# Antibody Fv variants against a Mycenaceae thioesterase domain-containing protein

Target, a thioesterase domain-containing protein from Mycenaceae: MISRATAAMDAFHRSLPDAPFHDFKQIQGNLPAEEKRLNANILGFFLTGRGGPSKVTEPFGFAIGEKLKIVEMNVWERAGGGDVDSQLVVEVEITADMCNVFGAMNGACYAYLLDSLTISSMVMLGRIKGFDGTGLSQSMNIYWHHAALLGETIRVTTRSVFAGNRERLASCEIREKASGRLVSTGTHSFLHAGRATKL

Starting Fv, numbered sequentially along its heavy (H:) and light (L:) chains: VH: QVQLVQSGAEVKKPGSSVKVSCKASGGSTNNYVYSWVRQAPGQGLEYLGWIDPDDGETKYNEKFKGRVTITADKSTSTAYMELSSLRSEDTAVYYCARTLKLGYFLYLSEYWGQGTMVTVSS VL: DVVMTQSPLSLPVTLGQPASISCRSSQSLVDEYGDTYLYWFQQRPGQSPRRLIYKVSFRDSGVPDRFSGSGSGTDFTLKISRVEAEDVGVYYCMQSLQFPYTFGQGTKLEIK

Folding the sequences together gives this model.
């Protein structure tokens, strides 16, 4: 039984169809297999709108979202005990629709990946800890260290960093898969809308 | 650091009851499960049951046929195990363990108490 | 009850050499989603048990990487790549697929 997610949130997540581009049984990491399945379905909905109450048939970045491969889902306890963080690992091959005219991944594509995947890692944490991990972006910081090029595969690792009542902070690291070369790092600060009145 | 401190050793007569306490200090007070496990002298480990203090849910090994009662007091971070109708074969070290429960199947970080020797003899 | 059977029950090992402990369950420990509920515990002489490995192969925090777990279905193995003096004690496998959760008989690891 799901003990920490709200009944409405959990019911919505369970109503989403299995994401056709993610085989949850191949996802590595210590997250329970049922949670891997649910979180893959949730990401699938956010990236494509399928199976849920989407107002948009093909949301921004749809073609890129369909190509993402979820590789790993983890949760671990922080030092000192009593609190945990989540981690999501995703891979994608860079195709022309992700690139600028010089064959390097477009700066805007980094923001798309950071936005969707850092929120996904926070949603994972929220399911485990019993809160709504979604929110509206407040700020993003992205540092570019090396170019990622057409035909390369990147590995995007996102982690929860902080979850308060409304405040959410997550981090992102992008590496080229074959070499391990650090491509980009970033942070995403976002706020859960909630139903609270003004502060 | 989380520490679990159990009550002291007890010598009991057959037919009586024993109540062992397990107090947690440090760490979170929510999202945890207390488990009770015993070990007879020179023997292996045997699981008694668990309690989730957040909702009071318990589960007991039917081997003990209702002789085991597990309770918790969230305000003092203390779990209790009471074993009634004691028999000589209940002589064992009784351990508590506290496990951080996240979601419905994820049990991280497990801490154990020092153990409480319960001796049942006439 | 699910029966957990360990072998060997006594394991003398030379310092620095590898050690391997087997555990077999009387039925599959895999749930409908593919998770496997097999755990390994260490009990050093005079001490409380300590969990080393959860879900077959994941090390708990602070457990040295010389400990590794593997296996599937009903057959599981704990390996210590290079035994150290501090590894002396009794090792137990445990299942938590079905209540009551049950332990193996224990394997006593000793230094020759």

All structures and binding effects described here are computed, and none is measured.

## H:Tyr104Thr

For the H:Tyr104Thr variant, we expect stronger binding than for the starting Fv. In CDR-H3, H:Tyr104 lies against target Met1 and Glu34 and hydrogen-bonds to Glu34 and Glu35. Threonine makes no lasting contact, the pose moves, and L:Tyr33 loses its hydrogen bond to target Glu34. These losses do not explain the gain, though removing a bulky ring may let the loop settle better. This variant becomes the parent sequence.

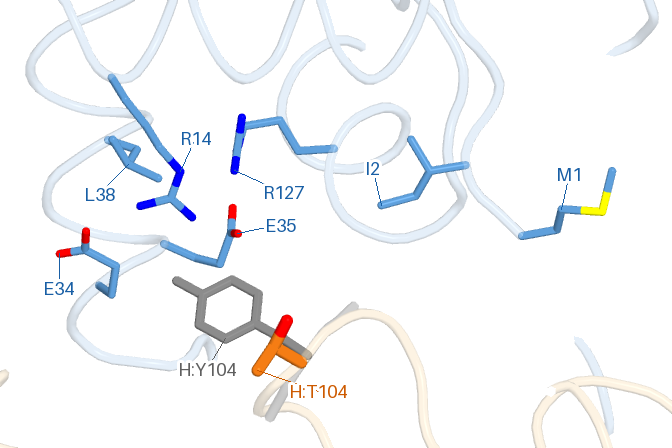
H:Tyr104Thr near target Met1, Glu34 and Glu35, with the old side chain gray, the new one orange and target residues blue. Dashes in these pictures mark polar contacts in a single prediction; a bond that most other predictions lack is treated as absent in the text.

## L:Asp35Tyr and L:Tyr54Gly

If the binder undergoes L:Asp35Tyr and L:Tyr54Gly, the complex is predicted to form far less readily. In the parent, L:Asp35 of CDR-L1 contacts target Pro32 and Ala33 and hydrogen-bonds to the Ala33 backbone, while framework residue L:Tyr54 touches and hydrogen-bonds to target Asn30. The variant cannot be placed reliably. Losing these polar contacts is a plausible cause, but the two effects cannot be separated. The parent sequence stays.

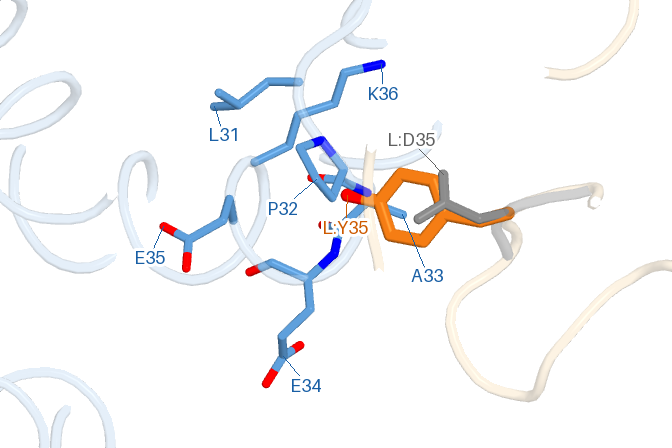
L:Asp35Tyr laid onto the earlier pose, near target Pro32 and Ala33.

## H:Phe105Gly

If the binder takes on H:Phe105Gly, its predicted engagement with the target is enhanced. The CDR-H3 phenylalanine rests on target Pro32, which glycine only grazes, and L:Tyr33 regains its hydrogen bond to target Glu34. The ring appears dispensable, and glycine's small size and backbone freedom may help neighboring residues fit. The change is carried forward.

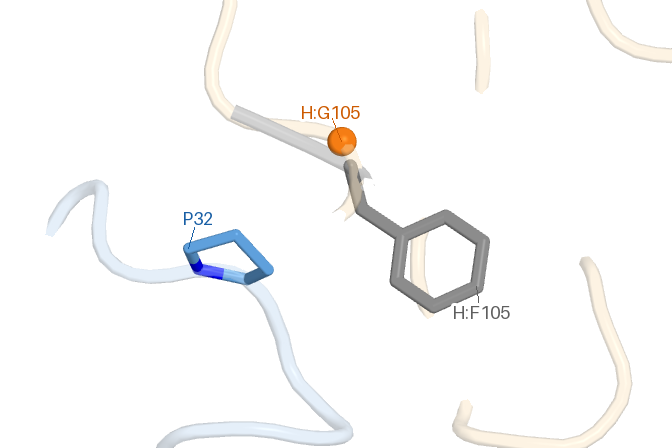
H:Phe105Gly beside target Pro32.

## H:Thr104Phe

Should the binder carry H:Thr104Phe, its computed affinity falls. Threonine only brushes target Pro32 and Glu34, whereas phenylalanine presses against Ile2 and Glu35. Meanwhile, L:Tyr33 loses its contact with target Ala33 and its hydrogen bond to Glu34. Together with the earlier tyrosine, this suggests that an aromatic ring here costs more than its contacts return. H:Thr104 is retained.

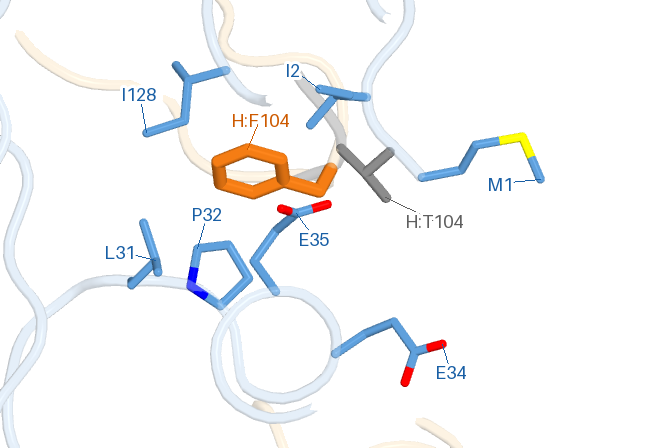
H:Thr104Phe near target Ile2, Pro32, Glu34 and Glu35.

## H:Leu106Phe

In the H:Leu106Phe variant, modelled recognition of the target is about unchanged. This CDR-H3 leucine meets the nonpolar target residues Pro32, Val75 and Ile128. Phenylalanine keeps them and reaches Asn30 and Leu31, while L:Tyr54 adds packing against target Asn30. The patch seems to accept either hydrophobic side chain without rewarding the larger one. The parent sequence keeps leucine.

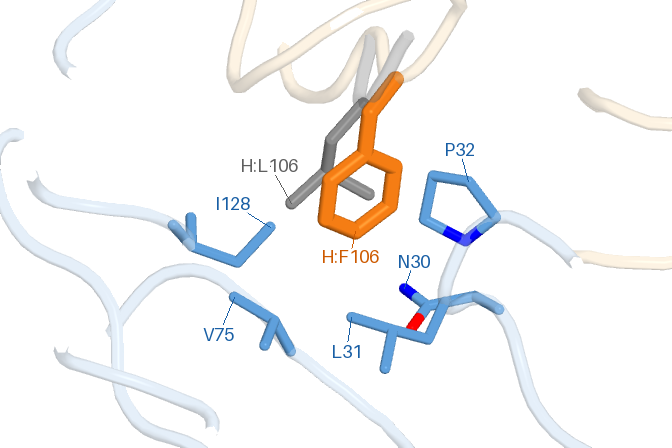
H:Leu106Phe among target Asn30, Leu31, Pro32, Val75 and Ile128.

## H:Ser109Leu

Should H:Ser109Leu be adopted, we expect the target to be held far more weakly. H:Ser109 in CDR-H3 hydrogen-bonds through both backbone and side chain to Glu77, on a target strand. Leucine has no hydroxyl to offer the carboxylate and finds no stable contact.

The Fv shifts, so that H:Leu100 trades target Glu77 for Val84, H:Leu102 leaves Val84 and H:Leu106 leaves Val75. New hydrogen bonds from H:Tyr32 to target Glu77 and from H:Tyr107 to the target Asn30 backbone apparently do not compensate. Serine stays.

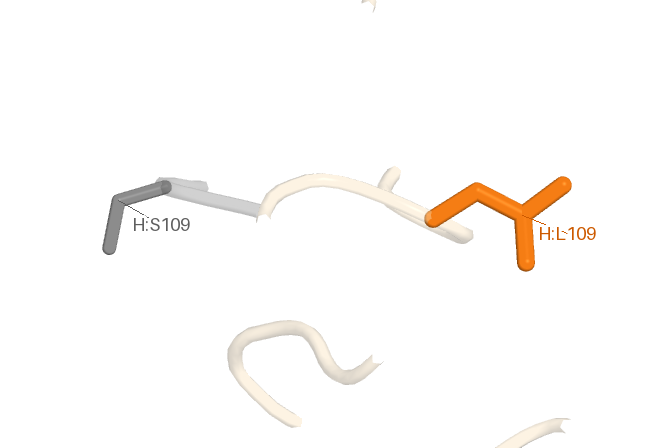
H:Ser109Leu, with the old binder laid onto the new pose and no target residue close enough to draw.

## H:Leu102Val and H:Gly103Leu

For the variant with H:Leu102Val and H:Gly103Leu, we expect stronger binding than for the parent sequence. Beforehand, H:Leu102 in CDR-H3 contacts target Val84 and Ile128, and H:Gly103 hardly reaches Ile128. Now H:Val102 sits against target Val75 and hydrogen-bonds through its backbone to Arg4, while H:Leu103 spans target Ser3, Pro32, Glu35 and Ile128.

Elsewhere, L:Tyr54 gains packing with target Asn30, H:Leu106 gives up Val75 and Ile128, and L:Tyr33 gives up Ala33. Leucine may fill space that glycine leaves empty, but neither change is tested alone. Both enter the parent sequence.

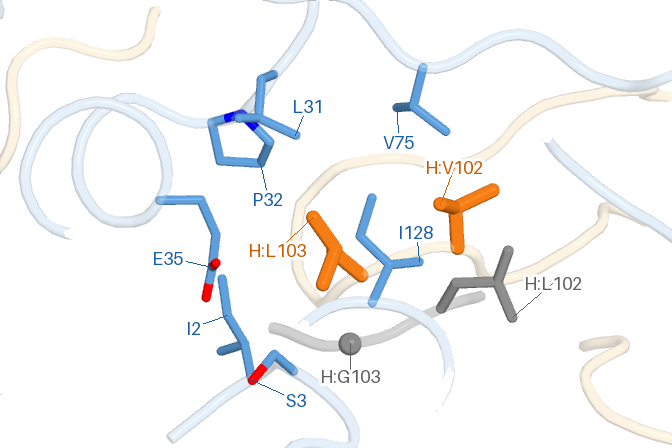
H:Leu102Val and H:Gly103Leu near target Ser3, Pro32, Glu35, Val75 and Ile128.

## L:Tyr33Lys and L:Lys55Ile

If the binder undergoes L:Tyr33Lys and L:Lys55Ile, the complex is predicted to form about as readily. In CDR-L1, lysine lies against target Glu34 as tyrosine does, with no evident benefit from the opposite charges. In CDR-L2, L:Lys55 skims target Asn30 and Pro32, and isoleucine skims only Asn30. H:Thr104 loses its packing with target Ile2. Both positions look tolerant, although opposing effects could cancel. Neither change is kept.

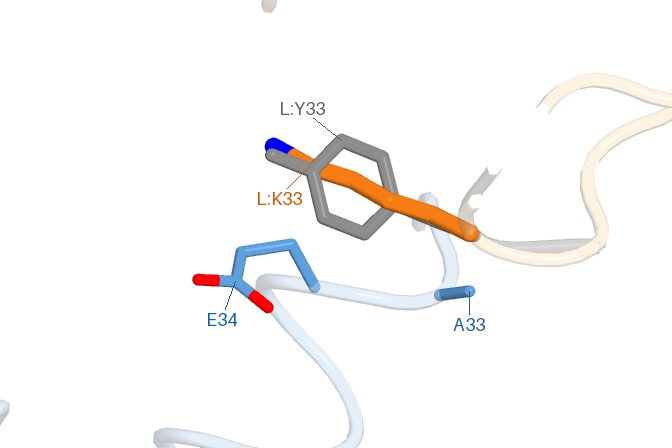
L:Tyr33Lys beside target Ala33 and Glu34.

## H:Leu106Phe alongside H:Val102 and H:Leu103

If the current parent takes on H:Leu106Phe, its predicted engagement is preserved. Leucine now rests only on target Pro32, and phenylalanine adds Asn30 and Val75. H:Val102 gains target Ile128 and L:Tyr33 hydrogen-bonds to Glu34, but H:Leu103 loses its packing with target Ser3, as H:Thr104 does with Ile2. The ring seems to redistribute contacts without net benefit, so leucine stays.

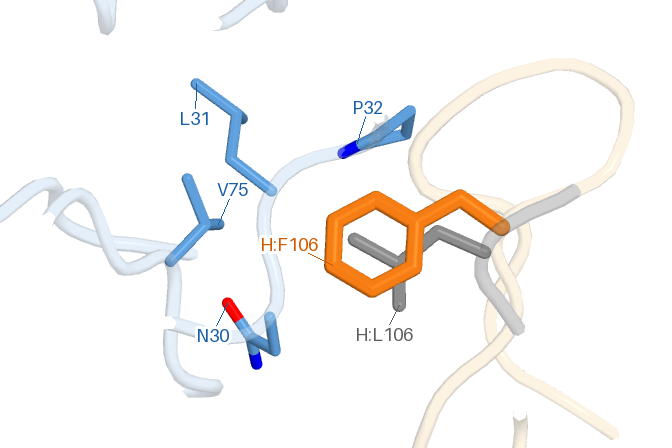
H:Leu106Phe near target Asn30, Leu31, Pro32 and Val75.

## H:Leu103Lys

Should the binder carry H:Leu103Lys, its computed affinity holds roughly steady. Of leucine's target partners, lysine keeps only Glu35. It adds a hydrogen bond to the backbone of target Arg127, but also comes near that residue's positive charge.

H:Val102 gains target Ile128, and L:Tyr33 recovers Ala33 and its bond to Glu34. Against this, H:Asn31 loses its hydrogen bond to target Arg4, and H:Thr104 its packing with Ile2. The gains and losses plausibly balance, and the parent sequence stands.

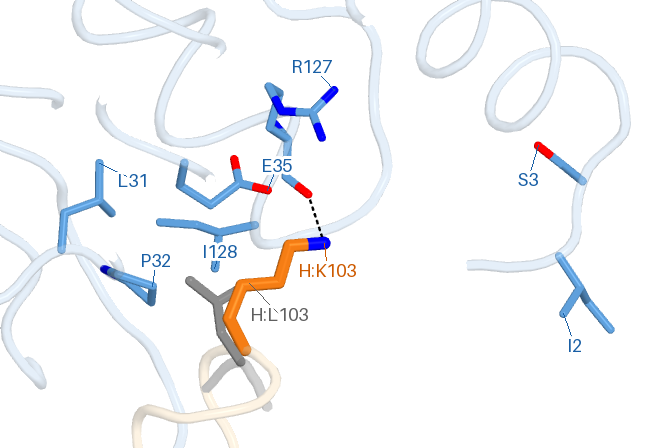
H:Leu103Lys near target Ser3, Glu35, Arg127 and Ile128.

## H:Thr104Met and H:Leu108His

In the variant with H:Thr104Met and H:Leu108His, modelled recognition is far poorer. In the parent, H:Thr104 touches target Ile2 and shares a backbone-to-backbone hydrogen bond with it. H:Leu108, also in CDR-H3, lies just within reach of target Asn30, Val75 and Glu77. No dependable pose emerges for the variant, so contacts cannot show which change does the damage. Both are dropped.

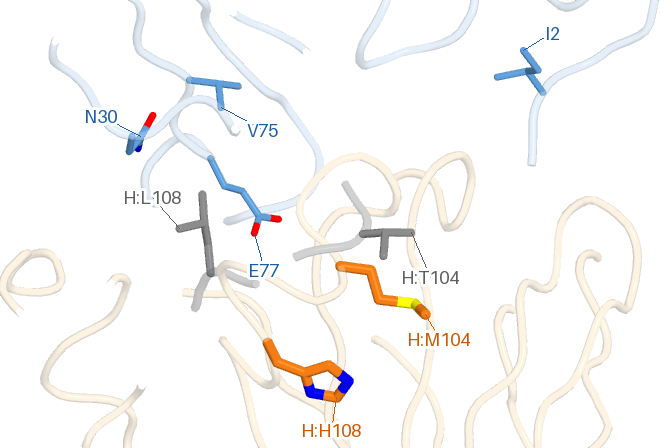
H:Thr104Met and H:Leu108His with target Ile2, Asn30, Val75 and Glu77.

## H:Thr104Glu

Should H:Thr104Glu be adopted, we expect the target to be held about equally tightly. Glutamate retains both the packing and the backbone hydrogen bond with target Ile2. A main-chain bond needs no particular side chain, which may explain why a flexible, charged residue is tolerated where aromatic rings fare poorly in earlier parents. Threonine remains.

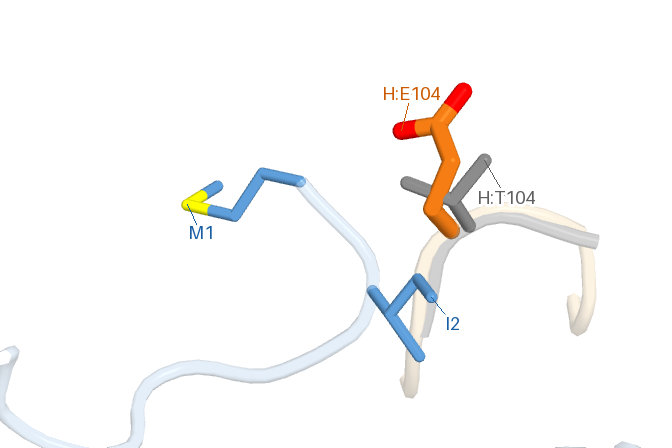
H:Thr104Glu beside target Met1 and Ile2.

## H:Leu100Lys and L:Tyr54Gln

For the variant with H:Leu100Lys and L:Tyr54Gln, we expect much weaker binding than for the parent sequence. In CDR-H3, lysine keeps leucine's contact with target Glu77 and adds a hydrogen bond to the Gly82 backbone. Glutamine loses tyrosine's packing and hydrogen bond with target Asn30.

H:Leu108 and the H:Ser109 backbone gain contacts with target Glu77, and L:Tyr33 with Ala33. Losing the hold on target Asn30 may outweigh these, but a cost from the new charge cannot be excluded. Neither change is kept.

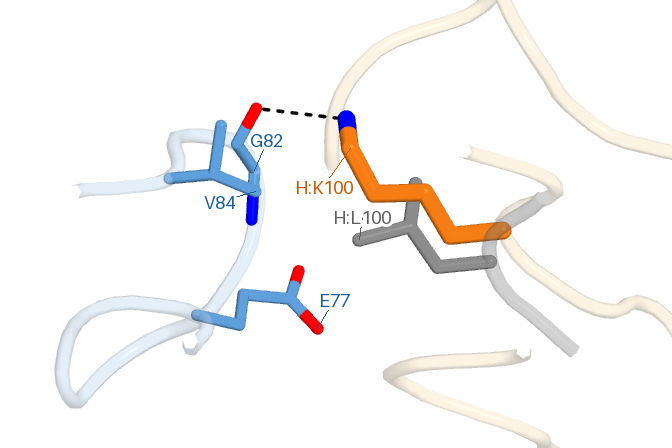
H:Leu100Lys near target Glu77, Gly82 and Val84.

## H:Leu108Gly

If the binder undergoes H:Leu108Gly, the complex is predicted to form far less readily. Leucine only grazes target Asn30, Val75 and Glu77, and glycine still grazes Glu77, so the direct loss explains little. However, the pose moves. H:Leu100 leaves target Glu77 and H:Leu103 leaves Ser3 and Glu35, while H:Val102 picks up target Ile128 and L:Tyr33 picks up Ala33 and Arg37. H:Leu108 may brace the loop, and it is retained.

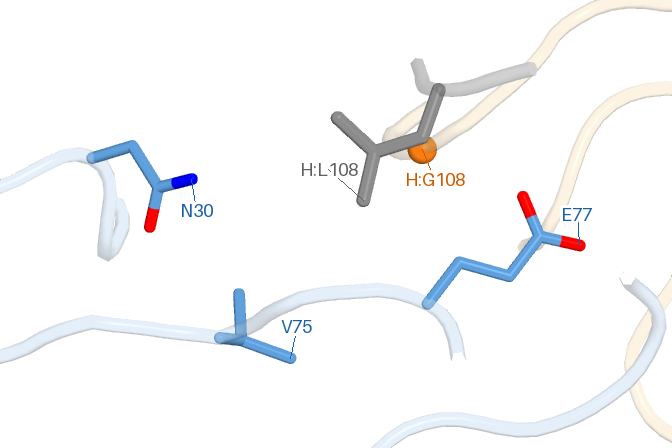
H:Leu108Gly near target Asn30, Val75 and Glu77.

## L:Asp35Leu

If the binder takes on L:Asp35Leu, its predicted engagement is severely impaired. Aspartate sits against target Pro32 and Ala33 and hydrogen-bonds to the Ala33 backbone, whereas the variant has no trustworthy pose. Leucine is similar in shape, but its side chain cannot accept that bond. This suggests a need for a short polar acceptor, consistent with the earlier variant containing L:Asp35Tyr. Aspartate stays.

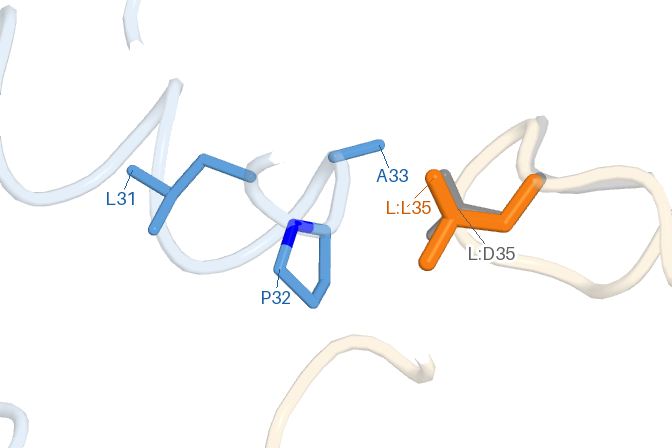
L:Asp35Leu laid onto the earlier pose, near target Leu31, Pro32 and Ala33.

## H:Leu108Trp

Should the binder carry H:Leu108Trp, its computed affinity falls sharply. Tryptophan replaces leucine's glancing contacts with packing against target Leu31 and Pro32, and the Fv repositions. H:Leu103 loses target Ser3, Pro32 and Glu35, while H:Val102 and L:Tyr33 gain the same contacts as with H:Leu108Gly. Since both shrinking and enlarging this residue move the pose, leucine's size probably helps seat CDR-H3. The change is dropped.

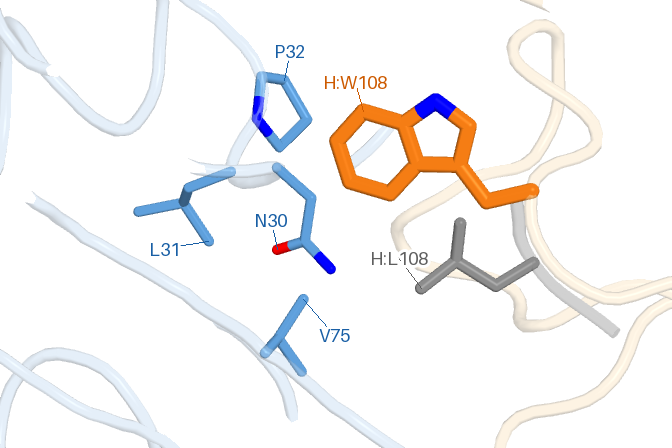
H:Leu108Trp near target Leu31 and Pro32, with the old binder laid onto the new pose.

## The final design

The best design combines H:Leu102Val, H:Gly103Leu, H:Tyr104Thr and H:Phe105Gly. It is predicted to bind far better than the starting Fv, and its interface is modelled with confidence.

Final Fv: VH: QVQLVQSGAEVKKPGSSVKVSCKASGGSTNNYVYSWVRQAPGQGLEYLGWIDPDDGETKYNEKFKGRVTITADKSTSTAYMELSSLRSEDTAVYYCARTLKVLTGLYLSEYWGQGTMVTVSS VL: DVVMTQSPLSLPVTLGQPASISCRSSQSLVDEYGDTYLYWFQQRPGQSPRRLIYKVSFRDSGVPDRFSGSGSGTDFTLKISRVEAEDVGVYYCMQSLQFPYTFGQGTKLEIK

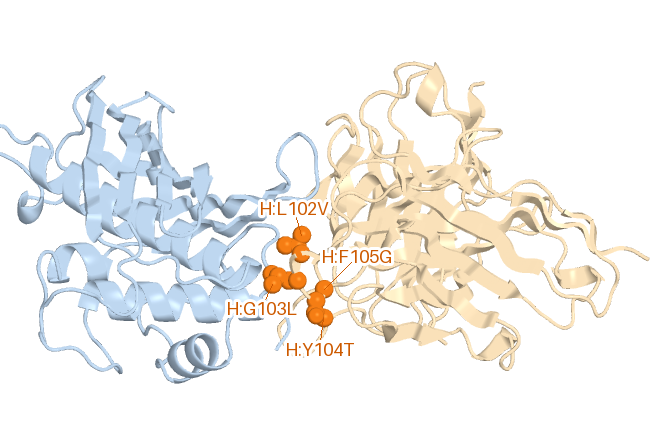
The final complex, with the target pale blue, the binder pale orange and side chains that differ from the start as orange spheres.

## What this target wants from a binder

The predictions favor short polar side chains at two anchors: L:Asp35 for the backbone of target Ala33, and H:Ser109 for target Glu77. Leucine is strongly disfavored at both. They also support keeping L:Tyr54, whose ring and hydroxyl suit target Asn30, and H:Leu100 against target Glu77, though this evidence comes only from paired changes.

In CDR-H3, the favored arrangement pairs compact, nonpolar H:Val102 against target Val75 with a substantial side chain at H:103, where leucine and lysine perform alike. The loop's backbone hydrogen-bonds to target Ile2 and Arg4. Threonine or glutamate suits H:104, glycine suits H:105, and either leucine or phenylalanine at H:106 covers target Pro32.

The predictions argue against aromatic rings at H:104, phenylalanine at H:105, and a much smaller or larger residue in place of H:Leu108. Extra contacts alone do not reliably improve predicted binding, and a residue that scarcely meets the target may still hold the others in place.